User: What surface does this minibinder cover on its target, a DUF99 family protein from a Candidatus Bathyarchaeota archaeon?

Target: MKTFIKKEVRAIGFDDGVFNSNSKSIVGVIFRGNICFEGLIKFDVKHDLSITEEILKILKASPHFKQLRIIMLSKNVLAGEKVDLQKIYEETKLPIIVVCRRKILKIEEDFFVIKINKRKVYVKAIGLNQALTKEVLKNFSLKKTGFPEPLRVAFLIAKALNTLKRNHEKV

Starting binder: MIEEAKYNKDGLYLALRRKDGKTGYFVFLPVEIDGKEEWEYAYLDDDGDILKSEIKPNMSLEEAKKLAKKYLEK

Modelled complex:
């Protein structure tokens, strides 16, 4: 388990750009701290593909992978599939953190609550203790948004991509 | 004004502070449409809603930055 995380580390945040299960793309966004956008990766959601395996595949293929220190998800279910957090941790050796603004439903899980700039978030972390997780999430968040920038930007891009794809299907 | 972002095969993202103090966003992304890859830009508001978009198959990184600047500096 990690005992220290530098403030200027790189993290990737994944989001599917929807509040339901009807996503067409998953987007990962890389930041160094809360200011420096350093890249994006993405893959299409397809009927027979595991979201967990696609995340692992795109991470391992990315030129950014060697410099990443943290993986973040905006929720533990992406595109209607529960992500296997433990498998991603074991195969990447990187801490993985789920950060939700909404209370995770009563059926789960070892989420703890922290405040980022006076706003509650619900967090699950593997490979990082709660104190370090709180410090990391604060370092990746802006005061105005109160949420990790890799996740916020991943949502914006994924939302736009879903919209573009849907618009083309209407024709 | 422009937050420089790396441009790779998966796309381009730019955030700009507008003269009205709001943030606009510009993305230029490969989108698979009917099995064919098309490059499409979109200008977004603060909520990620598309204000304008267009397919641009042969736009270079520098052309994308110039186009983004045109839409974001208003």
């Amino acid at each position: 388990m990690k005992t220290f995380i530098k403030k200027e580390v790189r993290a990737i945040g994944f989001d599917d750009g929807v509040f339901n299960s009807n996503s067409k793309s998953i987007v990962g966004v890389i930041f160094r701290g809360n200011i420096c956008f350093e890249g994006l990766i993405k893959f299409d959601v397809k009927h027979d593909l595991s979201i967990t395996e696609e995340i692992l595949k795109i991470l391992k293929a990315s030129p950014h992978f060697k410099q990443l220190r943290i993986i973040m998800l905006s929720k533990n279910v992406l595109a209607g599939e529960k992500v296997d957090l433990q498998k991603i941790y074991e195969e990447t050796k990187l801490p993985i953190i789920v950060v939700c603004r909404r209370k995770i439903l009563k059926i789960e899980e070892d989420f703890f609550v922290i405040k980022i700039n006076k706003r509650k978030v619900y967090v699950k972390a593997i490979g990082l203790n709660q104190a370090l997780t709180k410090e990391v999430l604060k370092n990746f968040s802006l005061k105005k948004t109160g949420f990790p920038e890799p996740l916020r930007v991943a949502f914006l891009i994924a939302k736009a991509l879903n919209t573009l794809k849907r618009n083309h299907e209407k024709v | 004004m422009i937050e420089e972002a790396k441009y790779n095969k998966d796309g381009l993202y730019l955030a700009l502070r507008r003269k009205d103090g709001k943030t606009g966003y510009f993305v230029f992304l490969p989108v698979e449409i009917d099995g064919k890859e098309e490059w499409e830009y979109a200008y977004l508001d603060d909520d990620g809603d598309i204000l304008k978009s267009e397919i641009k198959p042969n736009m270079s990184l520098e052309e994308a930055k110039k186009l983004a600047k045109k839409y974001l500096e208003k």

Model: It covers a largely hydrophobic surface formed by the target's strand residues Phe37 to Lys42 and a helical face running from Arg152 to His168. The binder lays its own strands and loops across both. All structures and outcomes here are computed predictions of the interface, not measurements.

User: Would A5V+A42G disrupt binding to the target?

Model: Yes, predicted binding is severely disrupted. Binder strand residues Ala5 and Ala42 only graze target Phe37 and Leu164, respectively, and the edited binder cannot be placed reliably. Valine may crowd the interface, or glycine may loosen its strand. The starting binder remains the parent sequence.

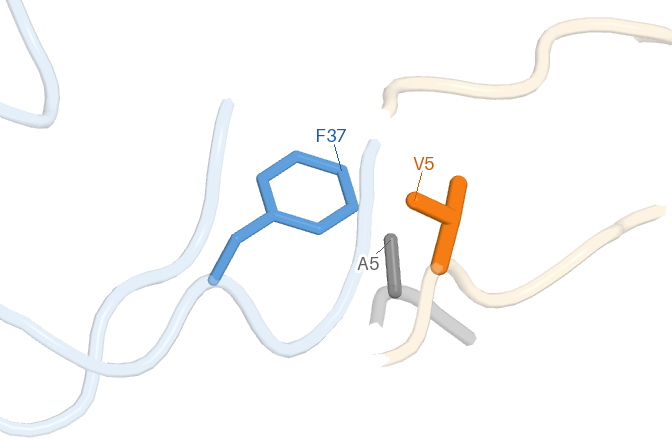
A5V beside target Phe37, with the old side chain gray, the new one orange and the target's residues blue. Only one of the repeated predictions is pictured each time, with dashes for its possible hydrogen bonds; the text goes by what most predictions agree on, which may be fewer bonds.

User: What's the binding verdict on N8S+K9P+D10N?

Model: Favorable: stronger predicted binding, so this design becomes the parent sequence. In this binder loop, Asn8 skims target Leu40, while Asp10 rests on Leu40 and Ile41. Their replacements, Ser8 and Asn10, both hydrogen-bond to the backbone of target Leu40. Like the lysine before it, binder Pro9 makes no steady contact, though it may stiffen the loop. Small neutral polar groups plausibly suit this exposed backbone, but no edit can be credited alone.

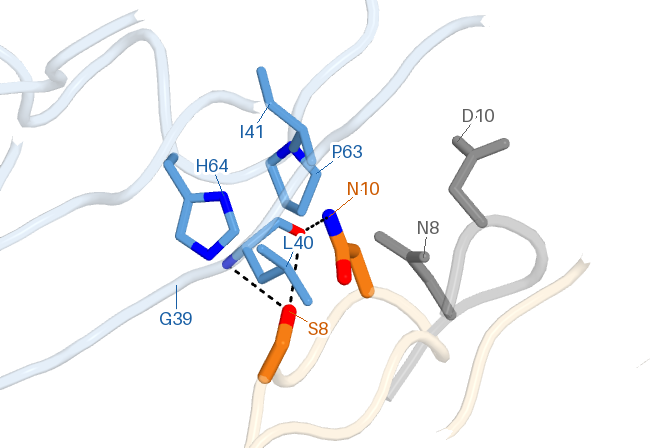
D10N and N8S near target Gly39, Leu40 and Ile41, with the old binder laid onto the new pose.

User: Suppose someone swaps in K22S+V31I+E32S. Is that an upgrade for binding?

Model: No, a predicted downgrade. In the binder's third strand, Val31 sits against target Lys165, whereas Ile31 only brushes it and nearby helix residues. Binder Ser32 removes a like-charge pairing with target Asp44, and binder position 22 has no lasting contact either way. Despite new contacts elsewhere, binder Pro30 stops packing against target Lys42, so a looser fit may outweigh the charge relief.

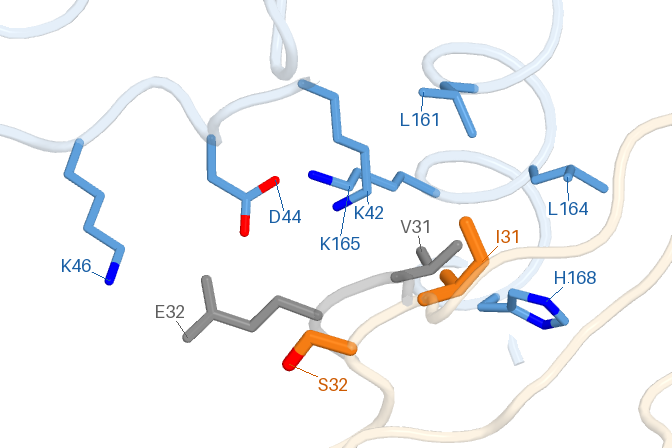
V31I and E32S with target Lys42, Asp44, Lys165 and His168.

User: Describe the change in predicted affinity resulting from K6H+L44F.

Model: Predicted affinity falls. Binder His6 lies against target Phe37 just as lysine does. In the binder's fourth strand, Phe44 keeps leucine's contact with target Ala160 and adds Leu156, but the salt bridge from binder Asp49 to target Lys159 disappears. That loss may cost more than the larger ring gains.

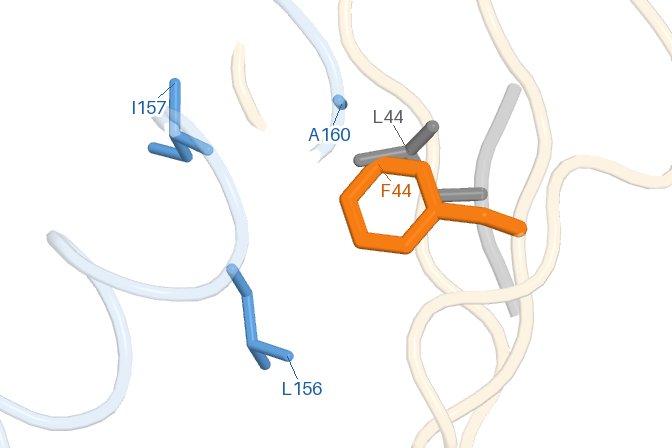
L44F beside target Leu156, Ile157 and Ala160.

User: True or false: L29V+P30Y+I55Y makes this a weaker binder of the target.

Model: True, it is predicted to be much weaker, with no dependable bound arrangement. In the parent sequence, Leu29 meets target Leu161, Pro30 makes packing and backbone hydrogen-bond contacts with target Lys42, and Ile55 meets target His168. Shortening the leucine while adding bulky rings could spoil the fit of these strands.

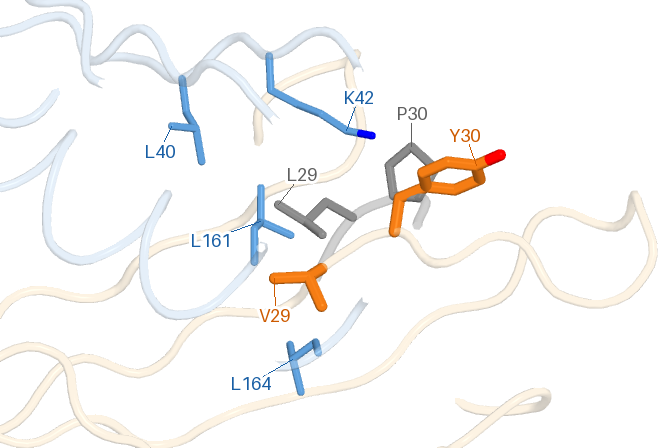
L29V and P30Y with target Leu40, Lys42, Leu161 and Leu164.

User: How does K22Q+Y25I+I50W fare against the target compared with the parent sequence?

Model: It fares far worse in the prediction, which finds no convincing placement. Before the edits, binder Tyr25 hydrogen-bonds to target Arg152 and leans on Val153 and Leu156, while binder loop residue Ile50 nestles among target Ala160, Thr163 and Leu164. Isoleucine lacks tyrosine's hydroxyl, and tryptophan may be too large for the loop's niche.

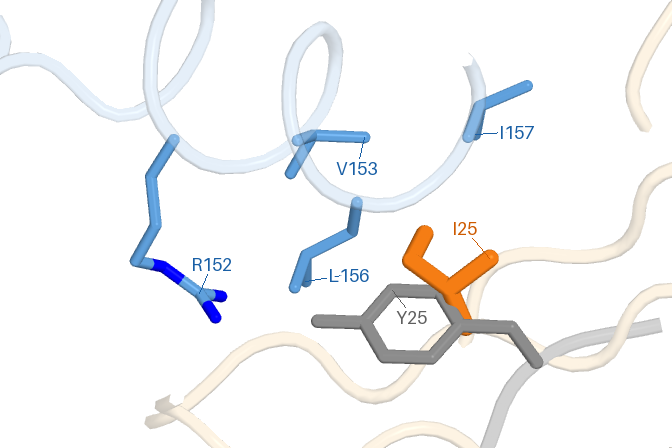
Y25I near target Arg152, Val153, Leu156 and Ile157.

User: Would Y7V+Y25D disrupt binding to the target?

Model: Yes, modelled binding is badly disrupted. Binder position 7 has no steady contact before or after. Binder Asp25 only grazes target Arg152 and Leu156, giving up tyrosine's hydrogen bond and packing. The pose shifts, and binder Pro30 loses its hydrogen bond to target Lys42. A negative charge near arginine seems a poor substitute for the ring's reach.

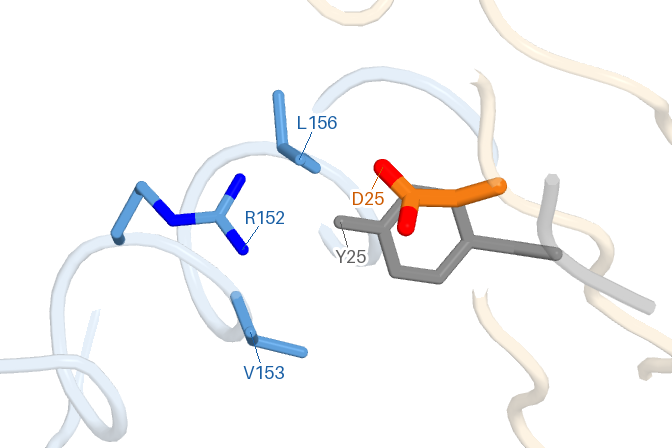
Y25D near target Arg152, Val153 and Leu156.

User: What's the binding verdict on E4A?

Model: Unfavorable: weaker predicted binding. Glu4, in the binder's first strand, lightly touches target Ile35, and alanine loses even that. The binder moves, bringing its Leu29 against target Ile157 but breaking the hydrogen bond from its Pro30 backbone to target Lys42. The faint local contact explains little, so the effect may be indirect.

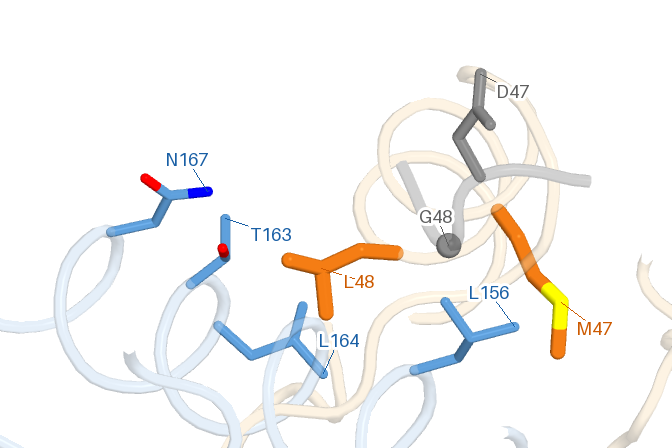
D47M and G48L, the edits considered next, near target Leu156, Thr163 and Leu164, with the variant laid onto the earlier pose.

User: Suppose someone swaps in D47M+G48L. Is that an upgrade?

Model: No, a steep predicted downgrade, with no trustworthy pose. In the parent sequence's loop, the Asp47 backbone hydrogen-bonds to target Lys159, and Gly48 skims target Leu156, Lys159 and Ala160. Leucine may lack the room or backbone freedom that glycine has there.

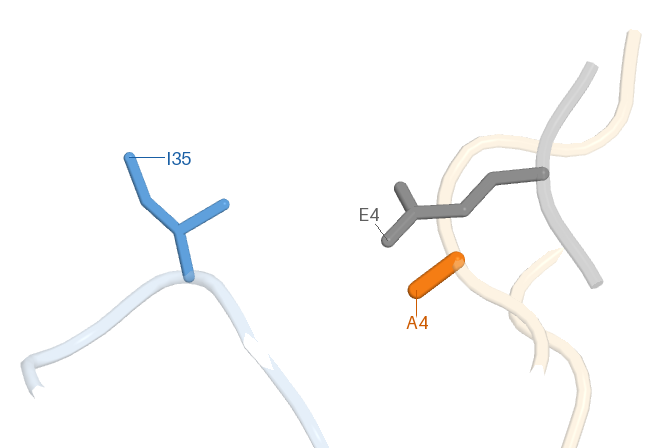
The earlier E4A edit beside target Ile35.

User: Describe the change in predicted affinity resulting from S8T+P9K.

Model: Predicted affinity falls sharply. Binder Thr8 loses serine's hydrogen bond to the target Leu40 backbone and only brushes Glu38 through Leu40. Binder position 9 still makes no steady contact. Threonine's extra methyl may misalign the hydroxyl, and removing proline may relax the loop.

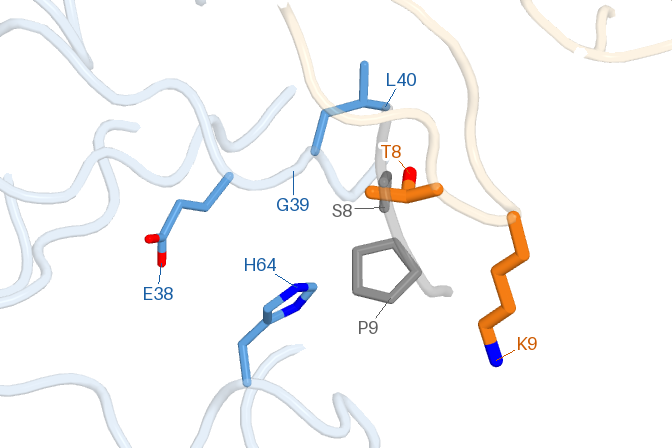
S8T and P9K with target Glu38, Gly39, Leu40 and His64.

User: True or false: L12F+G21S+L44Y makes this a weaker binder.

Model: True, it is expected to be far weaker, and its position on the target becomes uncertain. In the parent sequence, Leu12 lies on target Leu40 and Ile41, the Gly21 backbone hydrogen-bonds to target Lys144, and Leu44 covers target Ala160. The rings may overfill the leucine sites, or serine may distort the loop.

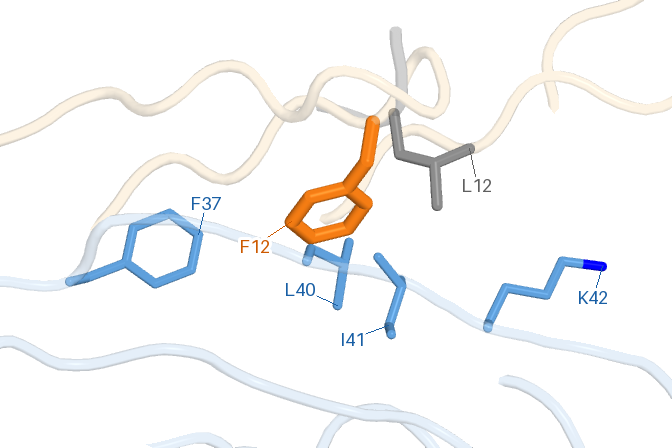
L12F near target Phe37, Leu40 and Ile41, with the variant laid onto the earlier pose.

User: Briefly, how does K6F+S8T fare compared with the parent sequence?

Model: It is predicted to fare far worse. Binder Phe6 keeps lysine's contact with target Phe37. Binder Thr8 still rests against target Leu40, but serine's hydrogen bond is missing again, now with the proline intact. That suggests threonine fits poorly, although phenylalanine may contribute.

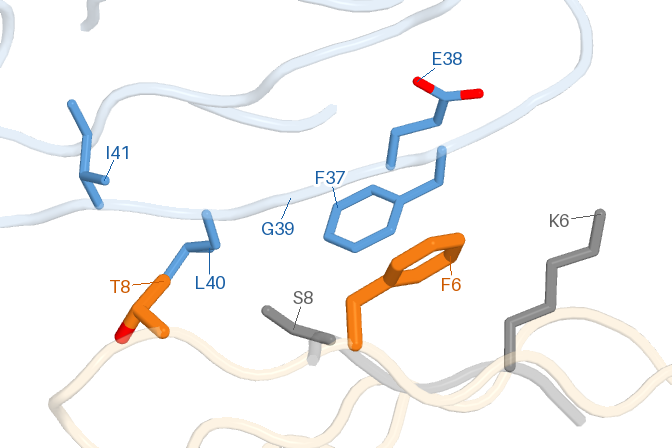
S8T and K6F near target Phe37 and Leu40, with the old binder laid onto the new pose.

User: Would K6F+S8T+N10D disrupt binding?

Model: Yes, computed binding is heavily disrupted. Binder Phe6 stays on target Phe37, but binder Thr8 and Asp10 scarcely reach target Leu40, and neither bonds to its backbone. Unlike asparagine, a charged aspartate side chain cannot donate a hydrogen bond, which may matter here.

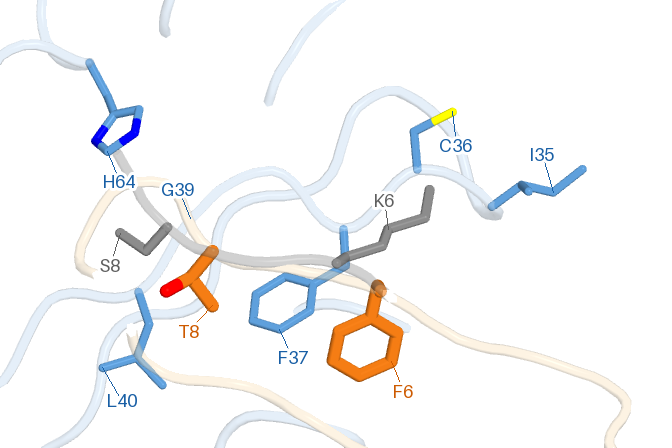
K6F and S8T with target Phe37, Gly39 and Leu40.

User: What's the binding verdict on L14V?

Model: Favorable: stronger predicted binding, and the edit joins the parent sequence. In the binder's second strand, Val14 keeps leucine's contacts with target Phe37 and Ile157 and adds Leu40. The pose shifts, so binder Glu3 packs against target Phe37 and bonds to its backbone, and binder Tyr7 reaches target Leu40. Binder Pro30 lets go of target Lys42, while binder Glu32 escapes the like charge of target Asp44. The smaller, strand-favoring valine probably lets the sheet settle more snugly.

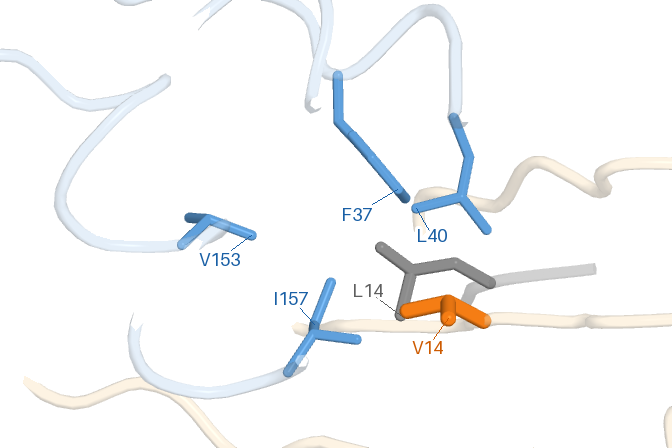
L14V among target Phe37, Leu40, Val153 and Ile157.

User: Suppose someone swaps in A5V+L12K+V31R. Is that an upgrade?

Model: No, a large predicted downgrade, with no reliable complex. The replaced strand residues all make packing contacts: binder Ala5 with target Phe37 and Gly39, binder Leu12 with target Leu40, Lys42 and Leu161, and binder Val31 with target His168. Burying charge there is probably costly, and valine may crowd the alanine's site.

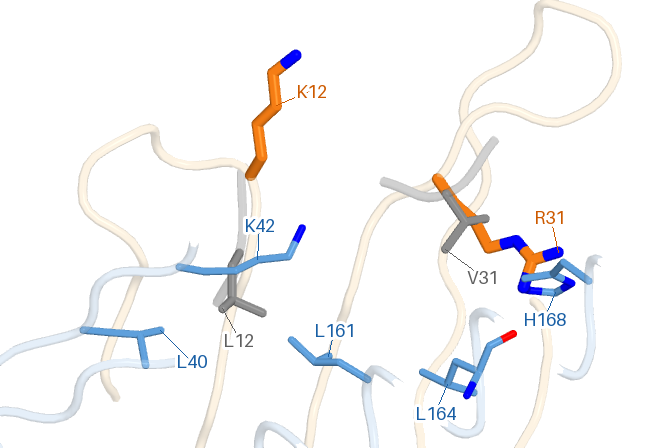
L12K and V31R near target Leu40, Leu161 and His168, with the variant laid onto the earlier pose.

User: Describe the change in predicted affinity resulting from D20W+E40M.

Model: Predicted affinity drops steeply. Binder loop residue Asp20 grazes target Lys144, while tryptophan finds no steady partner. Binder Met40 lies against target Leu164 and His168 but lacks glutamate's hydrogen bond to the histidine. The pose shifts, and binder Glu3 loses its bond to the target Phe37 backbone. New contacts along the binder's third strand apparently fail to compensate.

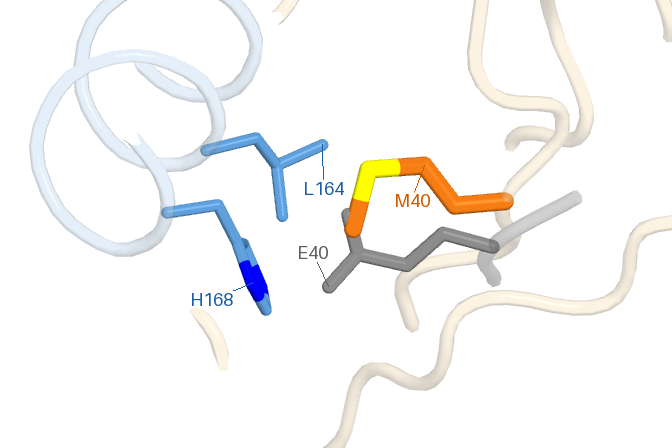
E40M beside target Leu164 and His168.

User: True or false: E40Q+D47R makes this a weaker binder.

Model: False, it is predicted to be stronger, and both edits enter the parent sequence. In the fourth strand, binder Gln40 keeps glutamate's contact with target Leu164 and hydrogen bond to His168, and now also packs against that histidine. Binder Arg47 preserves the backbone hydrogen bond to target Lys159. A neutral amide may suit this partly hydrophobic spot, though either edit could account for the gain.

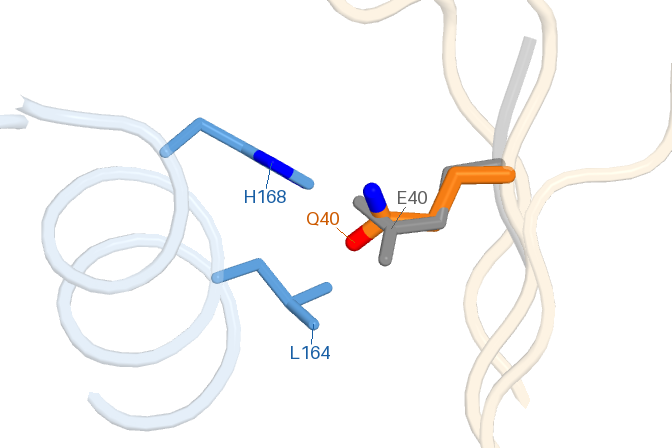
E40Q beside target Leu164 and His168.

User: How does V14Y+D20Q+Y25V fare compared with the parent sequence?

Model: It fares far worse in the prediction. Binder Tyr14 retains target Phe37 and Leu40 but loses Ile157. Binder Val25 keeps only target Ile157, giving up tyrosine's packing against Leu156 and Ala160 and its bond to the Leu156 backbone. Binder Gln20 grazes target Lys144 as aspartate does. Contacts also rearrange elsewhere, but reduced coverage of the helix is a plausible cause.

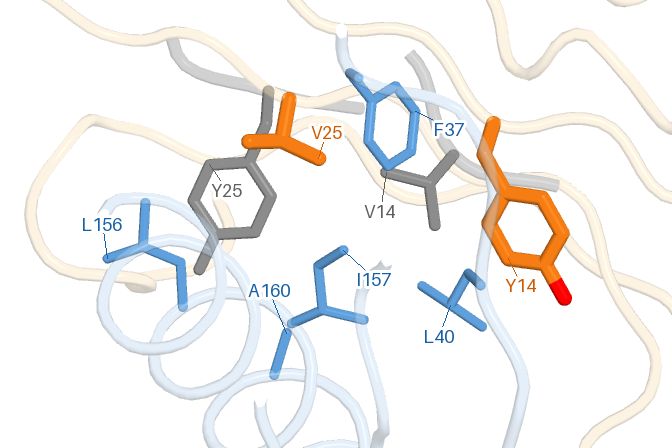
V14Y and Y25V with target Phe37, Leu40, Leu156, Ile157 and Ala160.

User: Which design is best overall?

Model: The one carrying N8S+K9P+D10N+L14V+E40Q+D47R. It is predicted to bind far better than the starting binder, with a confidently modelled interface.

Its sequence: MIEEAKYSPNGLYVALRRKDGKTGYFVFLPVEIDGKEEWQYAYLDDRGDILKSEIKPNMSLEEAKKLAKKYLEK

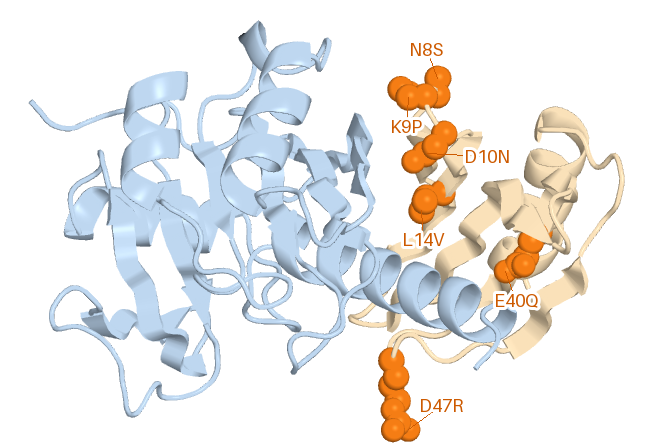
The whole final complex, with the target pale blue, the binder pale orange and side chains that differ from the start as orange spheres.

User: What does this target want from a binder?

Model: The predictions favor compact hydrophobic side chains at binder Ala5, Leu12, Val14 and Leu16, covering target Phe37, Leu40 and the adjoining helix. Binder Tyr7 extends that cover, and binder Leu29, Ala42, Leu44 and Ile50 shield target Ala160, Leu161 and Leu164. Binder Tyr25 supplies both a ring and a hydrogen bond, and every design replacing it does far worse, though always alongside other edits.

Around that core, they favor polar partners: binder Glu3 for the target Phe37 backbone, binder Arg18 for target Glu149, binder Gln40 for target His168, and binder Asp49 for target Lys159. The binder loop of Ser8, Pro9 and Asn10 is favored as a set, although its hydrogen bonds are not among the final design's main contacts.

Judging from combined edits, the predictions argue against threonine at binder position 8, aromatic rings at 12, 14, 44 or 50, new charges in the hydrophobic patch, and replacing the binder's loop glycines at 21 and 48.